# Substitutions in a minibinder against a bacterial MOSC domain-containing protein

Target sequence: MSHLINIMYKPKNAQPTNGGYTRIPLQTAQLIAGHGIEGDTKGGGATRHLNIMSVEIQNALAQEGFQTQPGQLGEQLIIEGLDVNTLPAGTHLQIGEQALVEIVEPRTGCAIFERHQDKQRQEASGRLGMIAKVITGGAIALGDTVSVIR

Starting binder: NPVLIQLNFWMMQTMSALRSIRASGRESPRQRRIREVLERRLPRLKRQVAAERRRIRRRAAAGDPEARAAARR

Predicted starting complex, target first:
């Protein structure tokens, strides 16, 4: 059984933190179809609303020396019990009772990521999570079930 | 030690979420399911923290300088 264990977002007036990835943790949030997390400045692209990561992969990266404290990899959602990087594009995830997201593509690193982590992006190749779009909005909370649909 | 820091964060976050659900008074069926998930997760996290602390202590006893610094914290 897979569960949502962390929610991070970047509000407009978030203060910078070390390394350039500024994220605020939430216990509950509203997902908005076509956008991502309500109030998240990283939302609102055509199909790139959320970066979703698996905690098991974050744990492995931490053992390799990556900075993985929440938000340090640029993620919005962390899931336990499902390796999201194994999910094909088009896979739907239901989160909680109403919210539905669709897996779009693997997330890749960039120059900001390499400088922040003091590592090359290929050291984390294929392990930086999956980009998703929000198909159906709804409330999400820590501990919500995450189910693969279709 | 980034592994221990990450585990402690998730343990504390889980405890905070449980306190919020318990403080809300009447518990919805969804909140009950969430509480049950978090109540199962918390002891697992506590065991993982303890296991990681033991691993750090064993490496420190074997002379690993990074582990010795981490064990003193």
């Amino acid at each position: 059984m897979s569960h949502l264990i962390n929610i991070m977002y970047k509000p407009k007036n978030a203060q910078p933190t070390n390394g350039g990835y500024t994220r605020i943790p939430l216990q509950t949030a509203q997902l908005i179809a076509g956008h991502g997390i309500e109030g998240d400045t990283k939302g609102g692209g055509a199909t790139r609303h959320l970066n979703i990561m698996s905690v098991e992969i974050q744990n492995a990266l931490a053992q390799e020396g990556f900075q993985t404290q929440p938000g340090q990899l640029g993620e919005q959602l962390i899931i336990e019990g499902l390796d999201v990087n194994t999910l094909p594009a088009g896979t739907h995830l239901q989160i909680g009772e109403q919210a539905l997201v669709e897996i779009v593509e693997p997330r890749t690193g960039c120059a900001i990521f390499e400088r922040h982590q003091d590592k090359q992006r290929q050291e984390a190749s294929g392990r930086l999570g999956m980009i998703a779009k929000v198909i159906t909005g709804g409330a999400i909370a820590l501990g919500d079930t995450v189910s693969v649909i279709r | 030690n980034p592994v221990l820091i990450q585990l402690n964060f998730w343990m504390m976050q889980t405890m905070s979420a449980l306190r919020s659900i318990r403080a809300s008074g009447r518990e919805s069926p969804r909140q009950r399911r969430i509480r049950e998930v978090l109540e199962r997760r918390l002891p697992r996290l506590k065991r993982q923290v303890a296991a990681e602390r033991r691993r750090i202590r064993r490496r420190a006893a074997a002379g690993d300088p990074e582990a010795r610094a981490a064990a003193r914290r």

All structures and binding outcomes here are computed predictions, with no experiments behind them.

## V37→F

Following V37→F, the complex shows improved predicted binding. In the binder's second helix, valine packs only against target H3. Phenylalanine keeps that contact and also reaches target I5, L142 and G143, so its ring probably covers a largely nonpolar patch that valine is too short to span. The gain comes even though binder S16 and S20 lose their hydrogen bonds to target Q27. This variant becomes the running best.

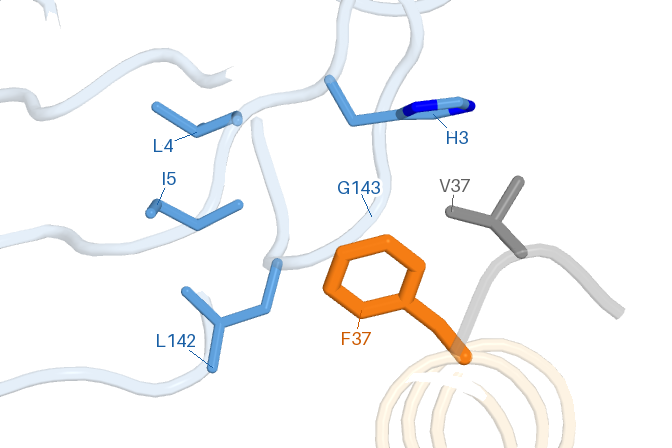
V37→F beside target H3, I5, L142 and G143, with the old side chain in gray, the new one in orange and target residues in blue. Dashes in these pictures mark polar contacts in a single prediction; the text follows the consensus of the predictions, so the two can differ.

## Q6→G + F37→W

The complex with the Q6→G + F37→W variant is predicted to bind far less tightly than the running best. Tryptophan touches the same target residues as phenylalanine. Glycine, in the first helix, gives up glutamine's hydrogen bonds to target T68 and the backbone of Q69, and it also tends to destabilize helices. That makes Q6→G the likelier cause, though the pairing prevents a firm verdict.

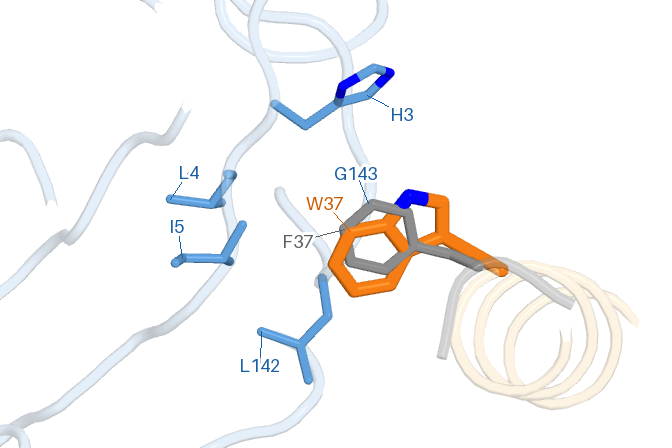
F37→W with target H3, I5, L142 and G143.

## Q6→N + L38→P

With Q6→N + L38→P, the binder is expected to fall far short of the running best. No reliable pose emerges, so any explanation rests on chemistry. Asparagine may be too short for glutamine's hydrogen bonds. Binder L38 only grazes target L142, but a proline there could disrupt the second helix right beside F37.

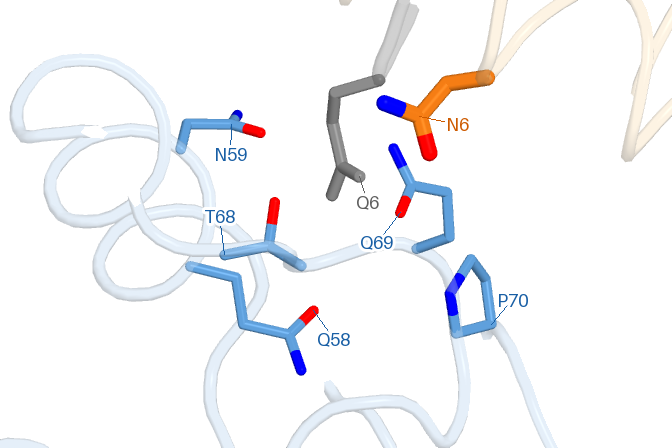
Q6→N laid onto the earlier pose, near target Q58, N59, T68 and Q69.

## S20→Q + F37→K

Carrying S20→Q + F37→K, the binder is predicted to bind far worse than the running best, and again cannot be placed with confidence. Binder S20 has little contact with target Q27 to lose. Lysine at 37 is more suspect, since it brings a charge to the patch around target I5 and L142 that the ring covers.

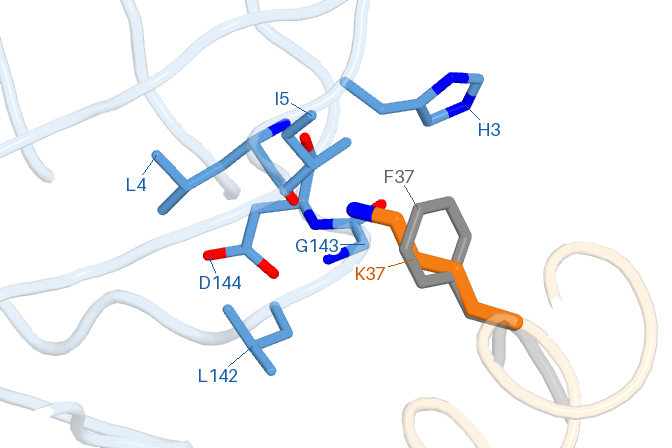
F37→K laid onto the earlier pose, among target H3, I5, L142 and G143.

## W10→A + A62→S

W10→A + A62→S comes out behind the running best in predicted binding. In the first helix, W10 packs against target I5, N6, V55, P70 and I78, whereas alanine holds no lasting contact. Binder position 62 stays off the target with either residue. Losing the tryptophan's broad nonpolar surface is a plausible cause, although the serine could matter too.

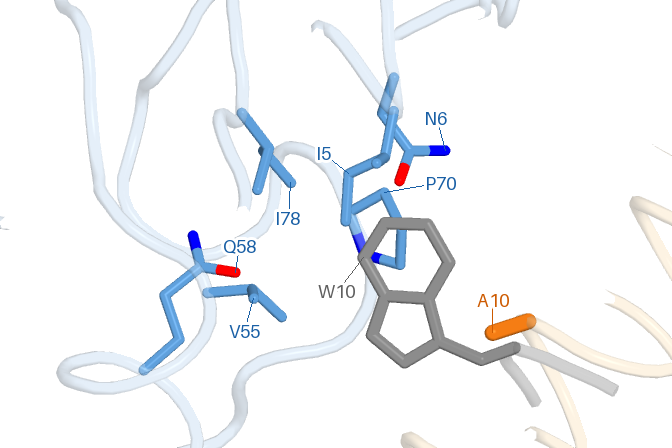
W10→A with target I5, N6, V55, P70 and I78.

## V3→F + R53→E

Following V3→F + R53→E, modelled binding improves. Near the start of the first helix, valine rests on target A62 and Q63. Phenylalanine extends that contact along the target helix to N59, and binder Q6 now packs on target A62. Binder position 53 has no steady contact before or after. The larger ring is the natural explanation, but the charge reversal may contribute, and both substitutions are carried forward.

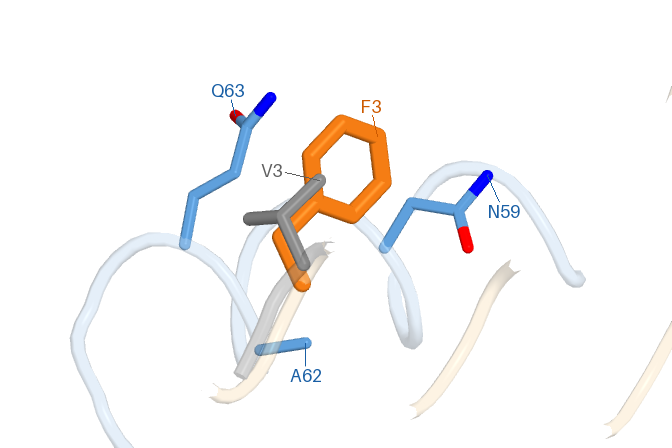
V3→F against target N59, A62 and Q63.

## W10→A + S16→Q

The complex with the W10→A + S16→Q variant is predicted to bind more tightly than the running best. Alanine again surrenders the tryptophan's packing, but glutamine at 16, further along the first helix, reaches target Q27 where serine made no steady contact. The pose shifts: binder Q6 gains a hydrogen bond and packing with target Q58 while giving up packing on target A62 and T68, and binder F9 meets target P25.

W10 is evidently dispensable in this setting. Removing its bulk may let the helix settle differently, with Q16 supporting the new position, though neither substitution is tested alone. Both join the running best.

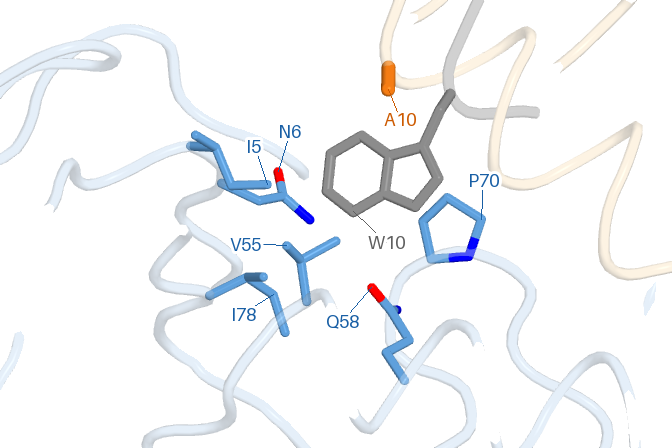
W10→A near target I5, N6, V55, Q58 and P70.

## F3→W + L38→N

With F3→W + L38→N, the binder is expected to underperform the running best by a wide margin, and its pose is uncertain. Tryptophan may be too bulky for the spot beside target N59, A62 and Q63. Alternatively, asparagine, a polar residue and a poor helix former, may unsettle the binder where L38 brushes target L142 and G143.

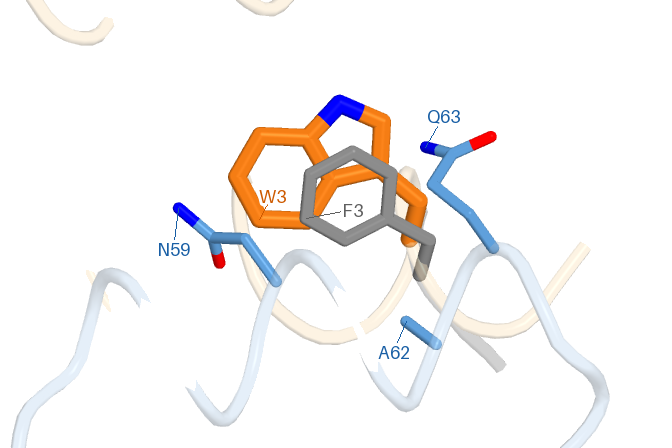
F3→W beside target N59, A62 and Q63.

## F37→T

Carrying F37→T, the binder is predicted to bind worse than the running best. Threonine retains target H3 but loses I5 and G143. Small gains elsewhere, including a hydrogen bond from binder Q16 to target Q27, do not compensate. Threonine is about the size of the original valine, reinforcing the idea that this position needs reach.

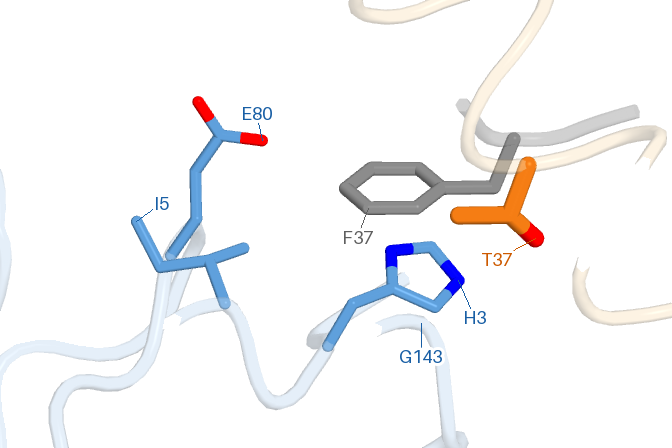
F37→T with target H3, I5, E80 and G143.

## F37→L + R41→Y

F37→L + R41→Y ranks far below the running best in predicted binding, with no trustworthy pose. Leucine is nonpolar but lacks the flat ring that lies across target H3, I5 and G143. One helical turn away, binder R41 packs on target I5 and forms a salt bridge with E80, which uncharged tyrosine cannot reproduce. Either loss, or both, could be responsible.

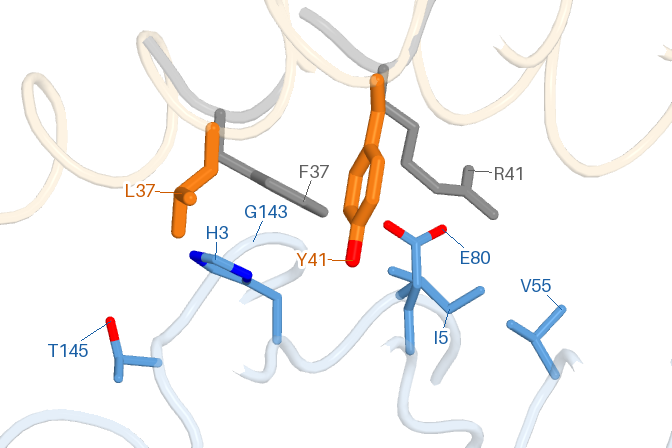
F37→L + R41→Y laid onto the earlier pose, near target H3, I5, E80 and G143.

## R55→T

Following R55→T, predicted binding is essentially unchanged. The arginine, in the second helix, only skims target Q63, and threonine makes no steady contact. Such a marginal interaction seems to add little, and the running best keeps R55.

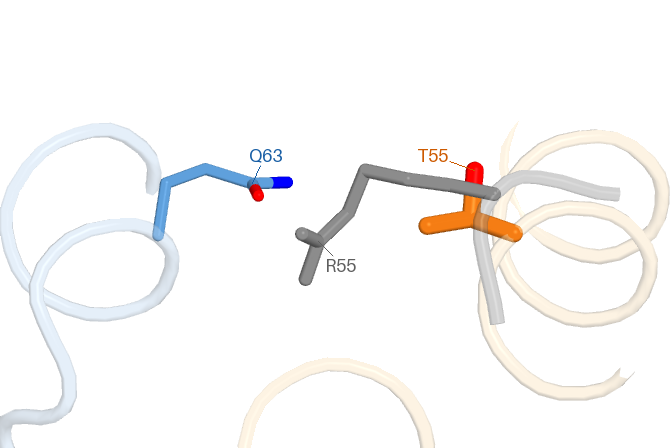
R55→T near target Q63.

## E52→Q

The complex with the E52→Q variant is predicted to bind about as tightly as the running best. Both side chains make only glancing contact with target Q63, so the charge appears unimportant here. Binder F37 picks up packing on target E80 without clear benefit, and the substitution is not kept.

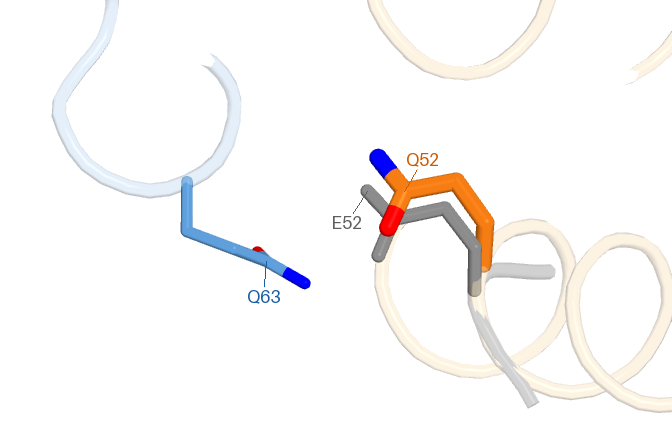
E52→Q near target Q63.

## R41→G

With R41→G, the binder is expected to underperform the running best. Glycine loses both the salt bridge to target E80 and the packing on I5. The pose also shifts, taking binder Q6 off target Q58 and binder F9 off target P25. Arginine probably helps hold the whole binder in position, though glycine may weaken the helix as well.

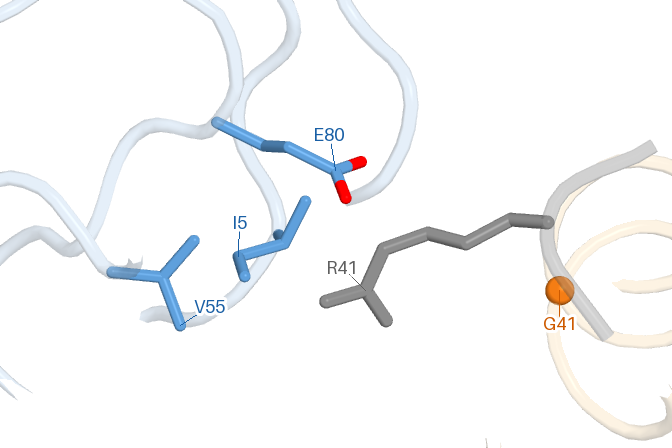
R41→G with target I5, V55 and E80.

## Q16→W

Carrying Q16→W, the binder is predicted to bind worse than the running best. Glutamine packs on target Q27, while tryptophan finds no steady partner. The pose moves, and again binder Q6 leaves target Q58 and binder F9 leaves target P25. This suggests that a slim polar side chain suits this spot better than a large ring.

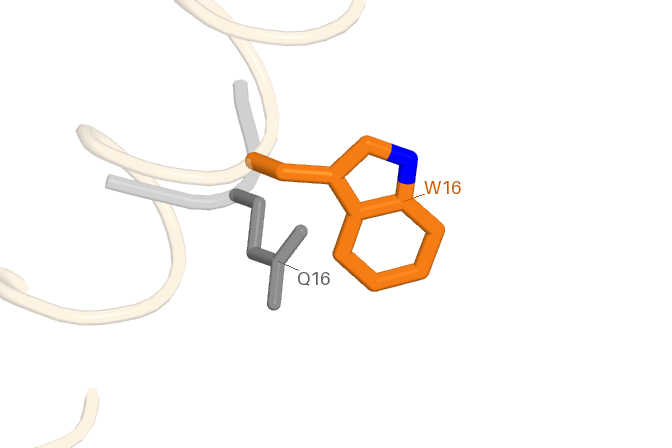
Q16→W, with the old binder laid onto the new pose and no target residue close enough to draw.

## R33→L + L38→E

R33→L + L38→E falls far behind the running best in predicted binding and yields no dependable pose. The old contacts are too faint to explain this: binder R33 grazes target E97, and binder L38 grazes target L142 and G143. Removing a positive charge and adding a negative one may be unfavorable near target E97 and D144, or L38 may support the binder's own fold.

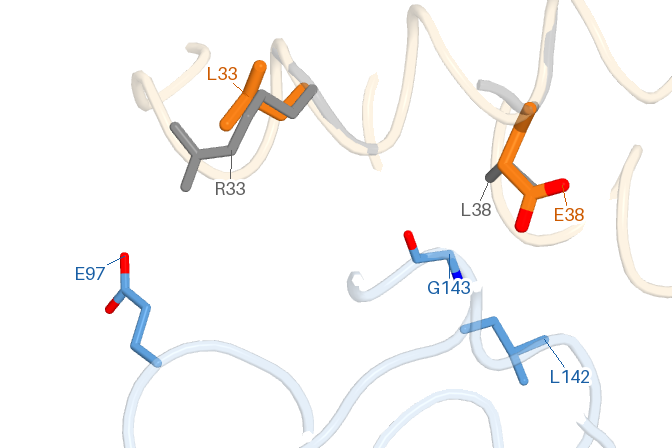
R33→L + L38→E laid onto the earlier pose, with target E97, L142 and G143.

## Q6→E

Following Q6→E, modelled binding stays about the same. Glutamate keeps the packing on target Q58 and the hydrogen bond to T68, but loses the hydrogen bonds to Q58 and N59. Length and the link to T68 may therefore matter more than the full network. The running best retains Q6.

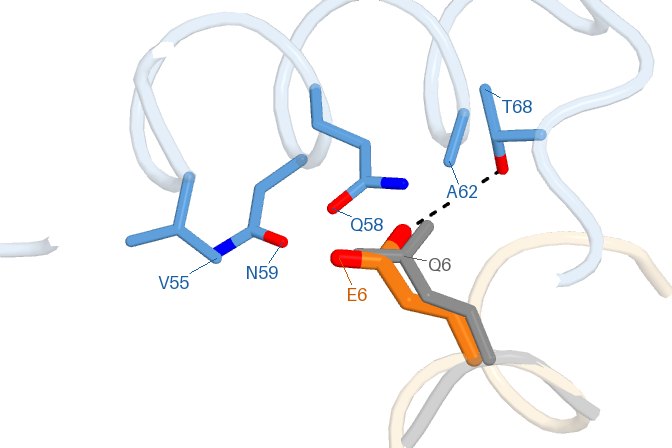
Q6→E among target Q58, N59, A62 and T68.

## The final design

The best design combines V3→F + W10→A + S16→Q + V37→F + R53→E. It is predicted to bind far better than the starting binder, with a confidently modelled interface.

Final binder: NPFLIQLNFAMMQTMQALRSIRASGRESPRQRRIREFLERRLPRLKRQVAAEERRIRRRAAAGDPEARAAARR

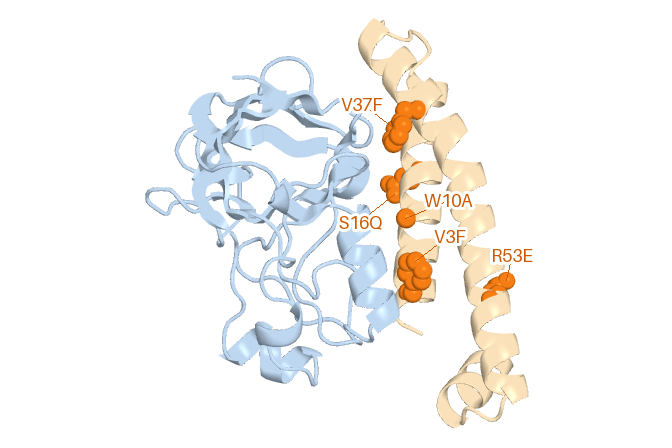
The final complex, with the target in pale blue, the binder in pale orange and side chains that differ from the start as orange spheres.

## What this target wants

On the binder's second helix, the predictions favor phenylalanine at 37, covering target H3, I5 and G143, and arginine at 41, pairing with target E80. Single substitutions support both. Binder R44 also pairs with target E80, R30 with D144, and I34 packs on G143 and D144, although these positions are never varied.

On the first helix, they favor phenylalanine at 3 against target N59, A62 and Q63, a long polar side chain at 6 that reaches target T68, and glutamine at 16 beside target Q27. Alanine at 10 is favored only in the company of Q16. Binder positions 52 and 55 tolerate the substitutions tried.

The predictions argue against small side chains at 37, glycine at 41 and tryptophan at 16. Shortening Q6 or replacing L38 also looks risky: every such variant fares far worse in the models, though each carries a second substitution that could share the blame.